Nanobody variants against a superfamily II helicase

The surface this nanobody covers is a patchwork of helices, loops and strands, with hydrophobic side chains lying among acidic ones. It belongs to a Desulfovibrionaceae protein classed as a superfamily II DNA or RNA helicase, and the sequence may represent just one domain.

Target sequence: MTNDKAFGNVIYSYTRAQAIADGVLIDVTAEAKAHGFKVPVAITDHLFNVYVDAPTGLEAEGQSTAGRLHDLLTLAMLAARTSKGTDRAYFKISFLMTPGKIETVEVIAHIGPGDHGEPVLTIMLPEDD

Starting nanobody (VHH): EVQLVESGGGLVQPGRSLTLSCAASGFRIIGSLMGWYRQAPGKQRELVAAIIAGRYNYADSVKGRFTISRDNAKNSIYLQMNSLRPEDTALYYCARLPLPSLGRGRTVWGQGTQVTVSS

Co-folded model of the target and the binder:
Amino acid sequence: MTNDKAFGNVIYSYTRAQAIADGVLIDVTAEAKAHGFKVPVAITDHLFNVYVDAPTGLEAEGQSTAGRLHDLLTLAMLAARTSKGTDRAYFKISFLMTPGKIETVEVIAHIGPGDHGEPVLTIMLPEDD
Amino acid sequence: EVQLVESGGGLVQPGRSLTLSCAASGFRIIGSLMGWYRQAPGKQRELVAAIIAGRYNYADSVKGRFTISRDNAKNSIYLQMNSLRPEDTALYYCARLPLPSLGRGRTVWGQGTQVTVSS
């Protein structure tokens, strides 16, 4: 991260590669290929750690991180295919958080340029946007 | 609603210390690029310090004197200001900076807290 004095230069100094290395983004490109995605895909740390990473104690309820990621990517692909003329697709997903407690959250799938201008997908919560 | 609230500003003598706090609500700071900016009268707003994940940087004018830190449990960042000088006098702002490569497009600003260093 550079220590630029110009207001706008800070915005462009933190790369997607750095974000993945730092754990700010979680690279899920390999998993996403199984769902038909043709671009690199990452999810935000917030979405992963609060919702996708399975809370402890839910194994008897059939919950796993891999299964929750599978569900997220399935819904993201559907949303991406039904969205037109925009860089953002919105969808809702429900996560079991404790026995008897389900949270339904809105999620954004954003297509934008990667570090070299290639299309990349970032899946995030609205507050991450 | 995404909000930032600064506190801790005041009038202090040169050479003294002051700690600024910024409480965030409506988003989690752990995955955010957060910064402290300052604006002295008649001057442009300038970056003082920034933090994201385990990375941080400082403006040359404050290196060795100021320290940015984060408390994830309190969803807050801090600026410890030591060896204060009259030229540090400014309105200090907390900000969540955009990360356009990550889909984030706007700066969120706090209202600012005044720091005045004078004898």

Every effect reported here rests on a computed assessment of a predicted interface, so neither structures nor outcomes are measured. Each round ranks a variant against the working design, the best so far. Mutations are always in the binder, whose binding loops are CDR1, CDR2 and CDR3. Numbering is sequential along each chain and follows no antibody scheme.

Round 1. Briefly, what does R96P do to predicted binding?

Result: Impairs it greatly. Arg96 in CDR3 hydrogen-bonds to the backbone of target Glu127 and Asp129. Proline cannot donate such bonds and also constrains the loop, which may explain why the variant has no reliable placement.

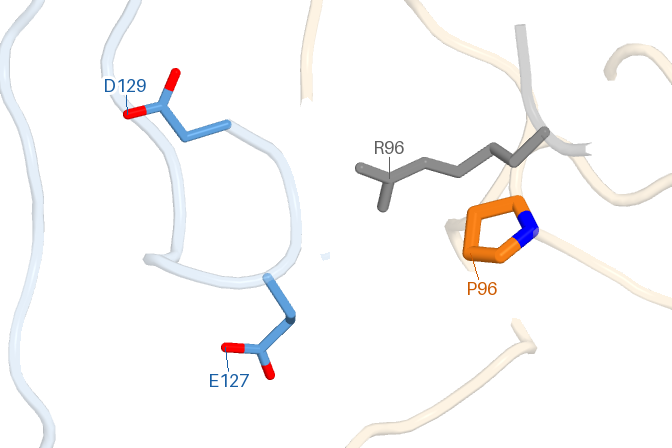
R96P, with the old side chain in gray, the new one in orange, and target Glu127 and Asp129 in blue. These views use one predicted model apiece and draw its polar contacts as dashes; the text counts only contacts that most of the models share.

Round 2. What is the impact of R28L with R55K on binding strength?

Result: Predicted strength decreases. Arg28 in CDR1 rests against target His46, while Arg55 in CDR2 lies against target Tyr14 and Gln18 and forms a salt bridge with Asp22. Leucine removes a charge, and lysine keeps one but offers fewer hydrogen-bonding options. The new pose is uncertain, and neither mutation can be blamed alone.

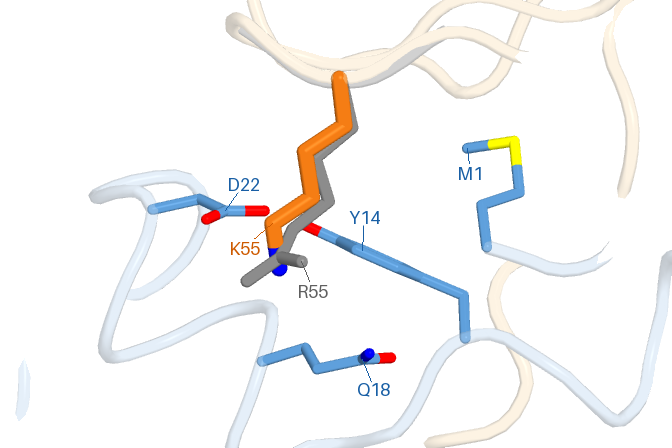
R55K laid onto the earlier pose, near target Tyr14, Gln18 and Asp22.

Round 3. Does A53P help, hurt, or make no difference?

Result: It hurts predicted binding badly. Ala53 in CDR2 sits against target Asp22. The variant finds no convincing pose, perhaps because proline distorts a turn that also carries the binder's Ile52 and Arg55.

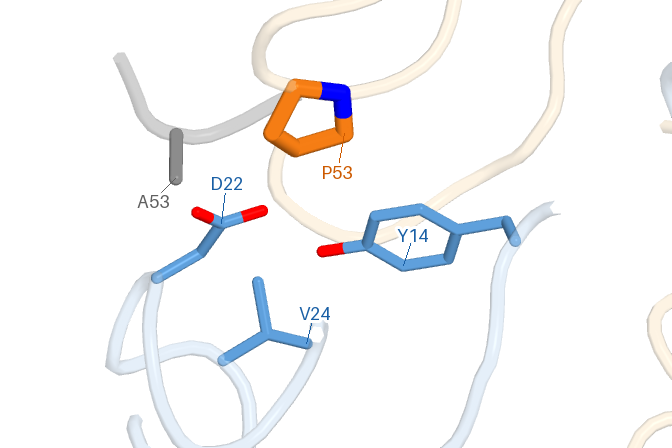
A53P beside target Tyr14, Asp22 and Val24.

Round 4. In short, what does R96H do to binding?

Result: Impairs it severely in the prediction. Histidine is shorter than arginine and usually uncharged, so it probably cannot replace the bonds to the backbone of target Glu127 and Asp129. No dependable complex emerges.

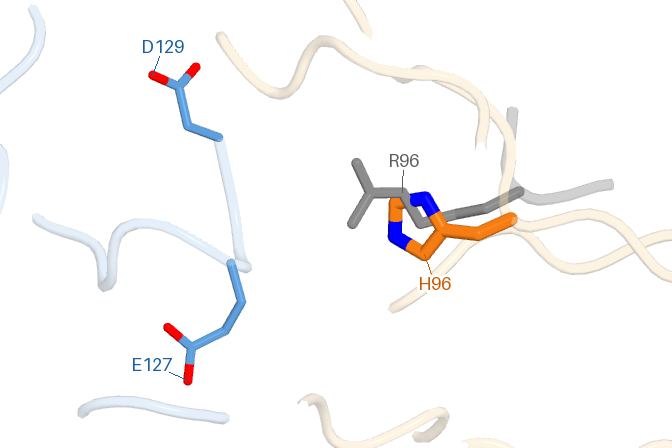
R96H with target Glu127 and Asp129.

Round 5. How does R96N affect binding strength?

Result: Computed strength decreases, though less than with proline or histidine. Asparagine can donate hydrogen bonds, but it may lack the reach and charge to engage the target backbone as Arg96 does. Its own contacts are unresolved.

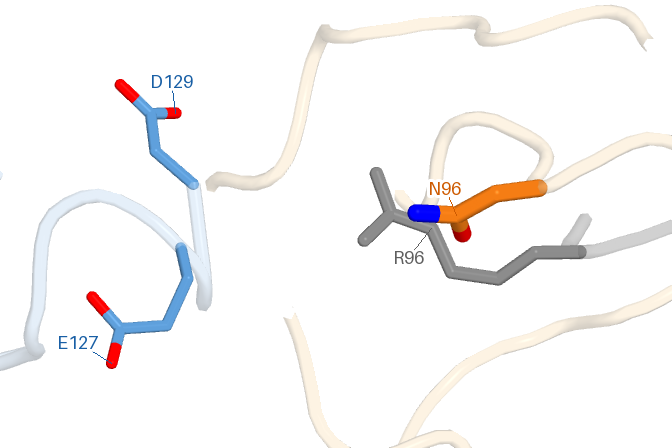
R96N with target Glu127 and Asp129.

Round 6. How does I52L with P100L rate: helpful, harmful or neutral?

Result: Very harmful to predicted binding. Ile52 in CDR2 nestles against target Tyr14 and Val24, while Pro100 in CDR3 only grazes target Tyr12. Leucine moves the side-chain branch at one site and frees the backbone at the other. Either could matter, and the variant cannot be placed reliably.

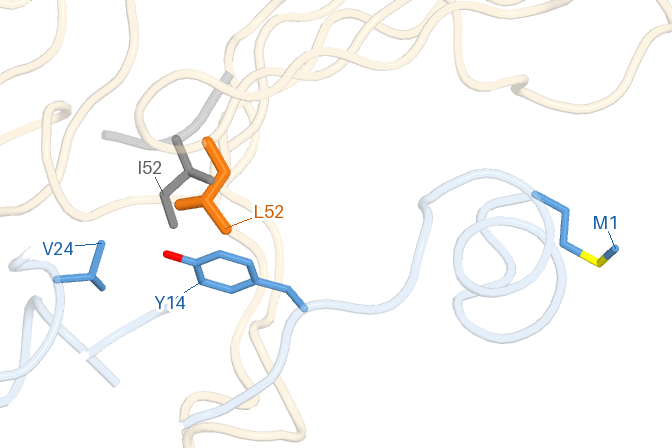
I52L beside target Tyr14 and Val24.

Round 7. Briefly, what does N57L do to binding?

Result: Essentially no predicted effect. Asn57 in CDR2 hardly reaches target Asn3, whereas leucine settles against target Phe7 and Val10. The added hydrophobic contact brings no clear gain, for reasons the contacts do not reveal, and the mutation is not kept.

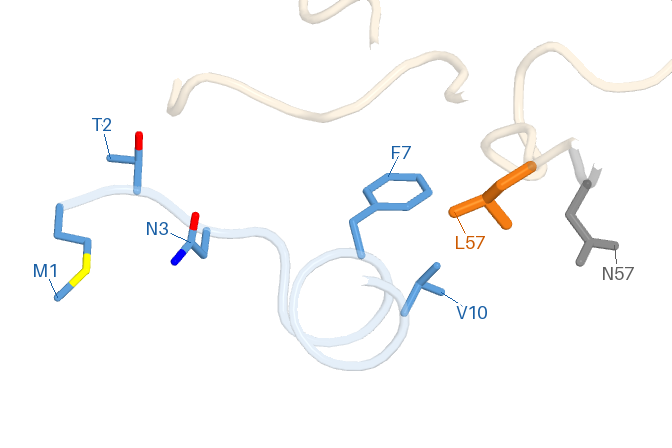
N57L among target Asn3, Phe7 and Val10.

Round 8. What is the impact of I52M on binding strength?

Result: Modelled strength decreases. The pose becomes uncertain when flexible methionine replaces the isoleucine lying against target Tyr14 and Val24. A compact side chain branched near the backbone may fit this patch better, a reading consistent with round 6.

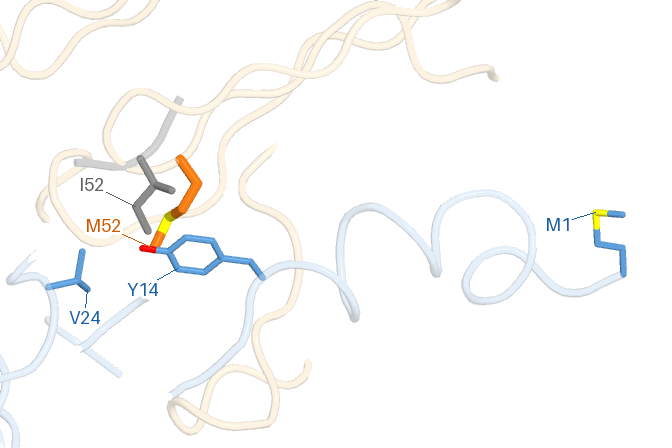
I52M beside target Tyr14 and Val24.

Round 9. Is R28E helpful, harmful or neutral?

Result: Very harmful to computed binding. Binder Arg28 lies on target His46, next to acidic Asp45. Reversing the charge plausibly brings repulsion, although there is no trustworthy pose to confirm it.

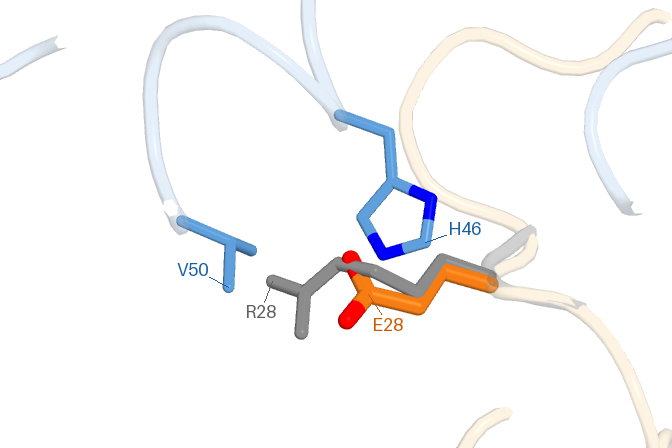
R28E laid onto the earlier pose, near target His46 and Val50.

Round 10. In short, what do I30N and P100V together do to binding?

Result: No appreciable effect is predicted. In CDR1, Asn30 skims target Asp45 just as isoleucine does. Val100 trades proline's faint contact with target Tyr12 for packing against Ile11. The pose shifts, giving binder Arg28 a salt bridge to target Asp45 and bringing binder Asn57 and Leu97 onto target Val10 and Ile11, respectively. These extra contacts yield no net advantage, and the starting sequence remains the working design.

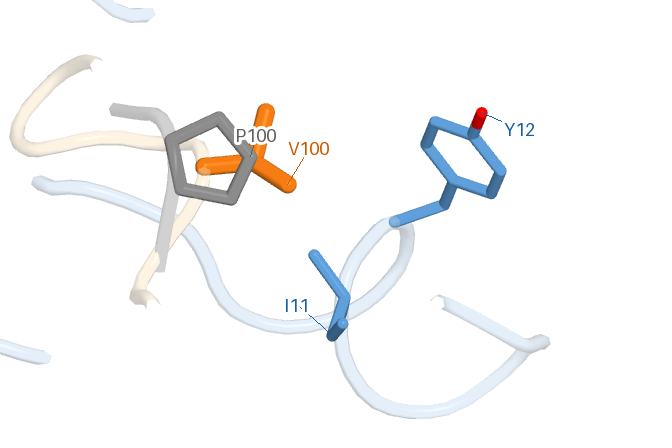
P100V beside target Ile11 and Tyr12.

Round 11. How do L33M and A53W together affect binding strength?

Result: Predicted strength falls sharply. Leu33 in CDR1 only brushes target Val10, and binder Ala53 sits against target Asp22. Tryptophan may be too bulky for alanine's place, but the pose is unresolved and methionine's share is unknown.

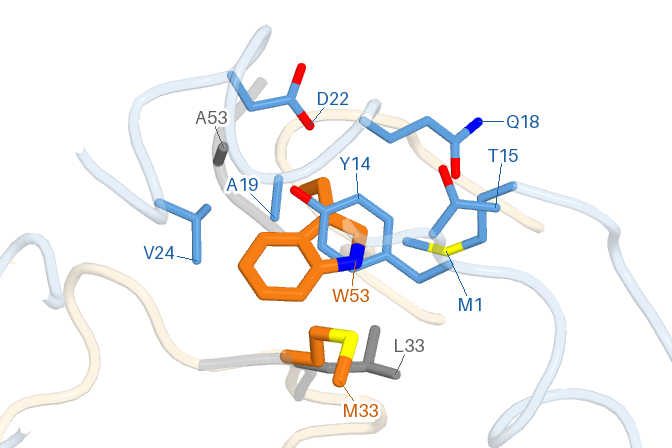
A53W and L33M laid onto the earlier pose, with target Tyr14, Gln18, Asp22 and Val24.

Round 12. Does R55L help, hurt, or make no difference?

Result: It hurts predicted binding. Leucine cannot reproduce arginine's salt bridge to target Asp22 and has less length to lay along target Tyr14 and Gln18. Those losses are a likely cause, though the variant's placement is uncertain.

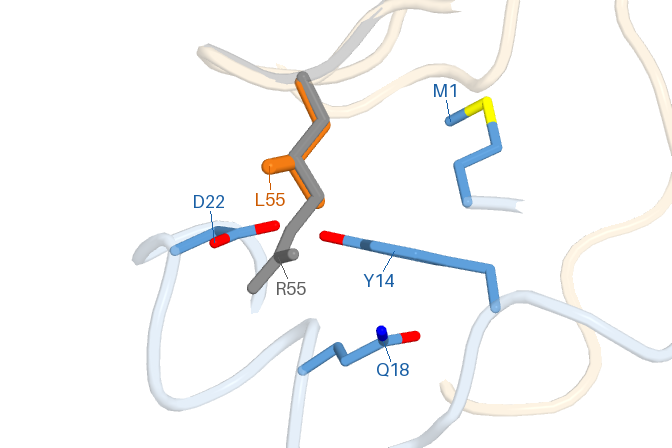
R55L laid onto the earlier pose, near target Tyr14, Gln18 and Asp22.

Round 13. Briefly, what does N57D do to binding?

Result: Improves it in the prediction. Asparagine's marginal contact with target Asn3 gives way to aspartate lying against target Val10, and a shift in pose brings binder Leu97 onto target Ile11. Leucine at 57 also reaches Val10, without benefit, so packing alone is an unlikely explanation. The carboxylate may suit the nearby target backbone. N57D enters the working design.

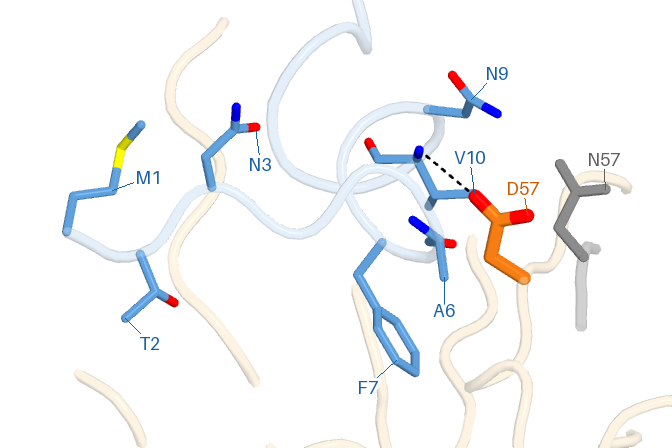
N57D among target Asn3, Phe7, Asn9 and Val10.

Round 14. What is the impact of S101F on binding strength?

Result: Predicted strength increases greatly. In the working design, Ser101 of CDR3 hydrogen-bonds to the backbone of target Tyr14. Phenylalanine instead fits among target Tyr14, Thr15, Arg16, Ala19 and Leu25, probably burying nonpolar surface that serine is too small to cover.

Elsewhere, binder Arg28 gains contact with target Val50, binder Asp57 hydrogen-bonds to the backbone of target Asn9, and binder Pro100 settles onto target Tyr12. Binder Leu102 gives up its contact with target Leu25. S101F is carried forward with N57D.

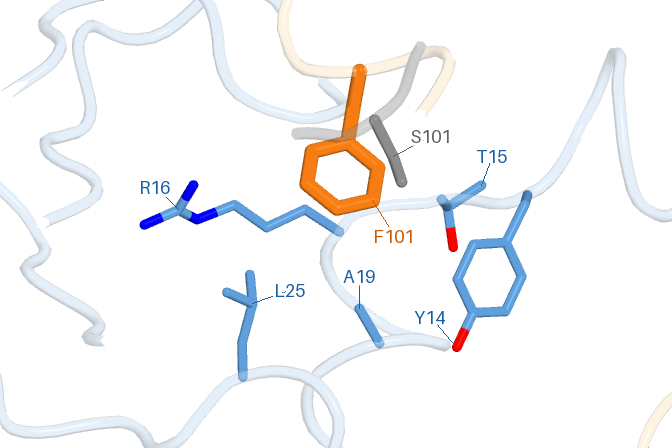
S101F among target Tyr14, Thr15, Arg16, Ala19 and Leu25.

Round 15. How does P100L rate: helpful, harmful or neutral?

Result: Harmful to modelled binding. Pro100 now lies against both target Tyr12 and Tyr14, and leucine keeps only Tyr12. A compact residue may suit this spot, which would also fit the tolerance of valine in the round 10 pair. Proline stays.

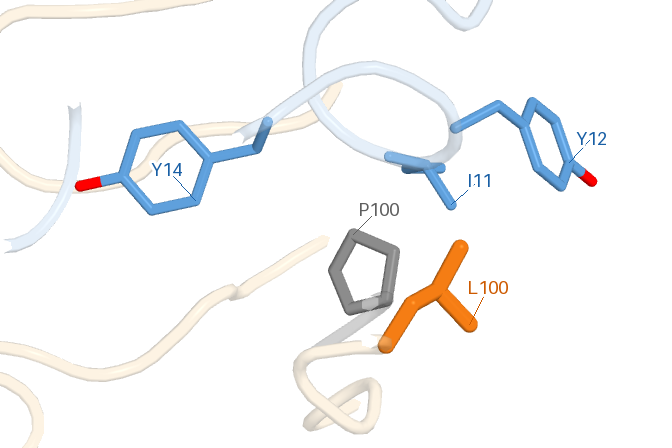
P100L beside target Ile11, Tyr12 and Tyr14.

Round 16. In short, what do L102N and R104W together do to binding?

Result: They are predicted to impair it. Leu102 in CDR3 covers Thr122 and Met124 on a target strand, and its backbone hydrogen-bonds to target His110. Asparagine holds no consistent contact. Binder Arg104 forms a salt bridge with target Asp129 while lying against the like-charged target Arg88. Tryptophan removes both charge interactions and rests on target His110, Met124 and Asp129. The cost could come from the lost leucine packing, the lost salt bridge or both, and neither mutation is kept.

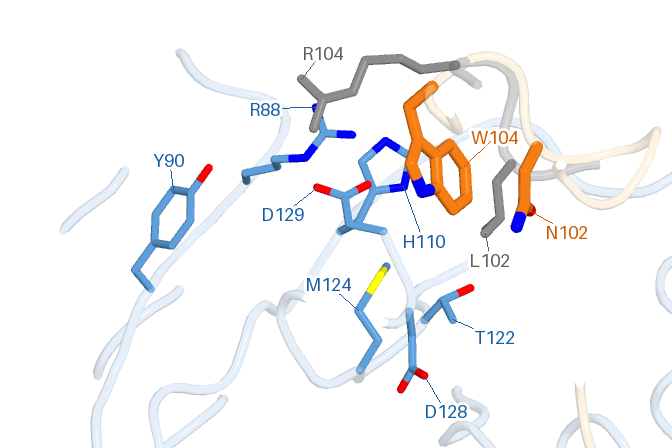
R104W and L102N with target Arg88, His110, Thr122, Met124 and Asp129.

Round 17. How do I30R and R96K together affect binding strength?

Result: Computed strength increases. Arg30 retains isoleucine's backbone hydrogen bond to target His46 and adds a salt bridge with target Asp45. Lys96, long and positive like arginine, preserves the bond to the backbone of target Glu127. The new salt bridge is a plausible contributor, but neither mutation is tested alone. Both are kept.

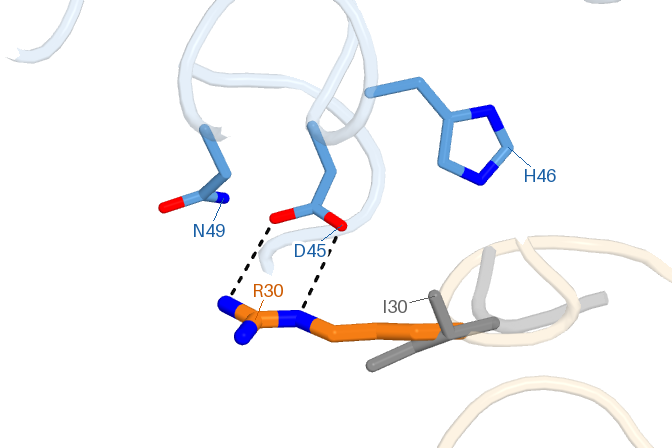
I30R beside target Asp45, His46 and Asn49.

The best design of the series combines I30R, N57D, R96K and S101F. It ranks far above the start, and its interface is predicted with confidence.

Final sequence: EVQLVESGGGLVQPGRSLTLSCAASGFRIRGSLMGWYRQAPGKQRELVAAIIAGRYDYADSVKGRFTISRDNAKNSIYLQMNSLRPEDTALYYCAKLPLPFLGRGRTVWGQGTQVTVSS

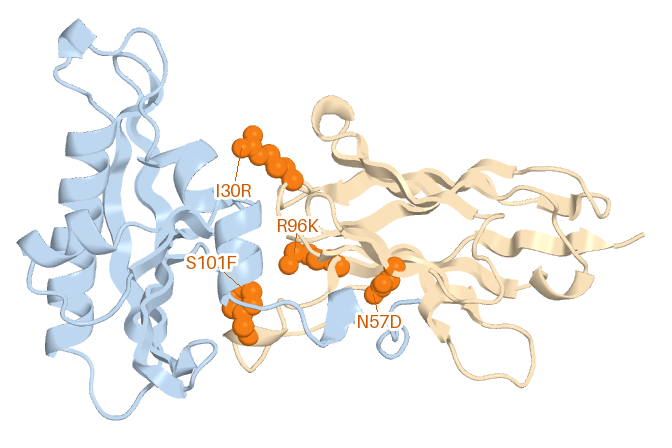
The whole final complex, with the target in pale blue, the binder in pale orange, and side chains that differ from the start as orange spheres.

What does this target want from a binder? The predictions favor close hydrophobic packing around target Tyr14. Phenylalanine at binder position 101 gives the largest gain, in a cluster that also includes the binder's branched Ile52, Leu99 and compact Pro100. Binder Leu33, Leu47 and Leu97 cover target Ile11, while binder Leu102 covers target Thr122 and Met124.

Around that core, they favor long, positive side chains facing acidic groups or exposed backbone. Binder Arg30, Arg55 and Arg104 pair with target Asp45, Asp22 and Asp129, respectively, and lysine or arginine at 96 reaches the backbone of target Glu127. Position 57 does best with aspartate, which in the final model hydrogen-bonds to the backbone of target Asn9 and Val10.

The predictions disfavor glutamate at binder position 28, methionine at 52, proline at 53, leucine at 55 or 100, and proline, histidine or asparagine at 96. Bulk at 53 and a polar residue at 102 also look risky, though that evidence comes only from paired mutations.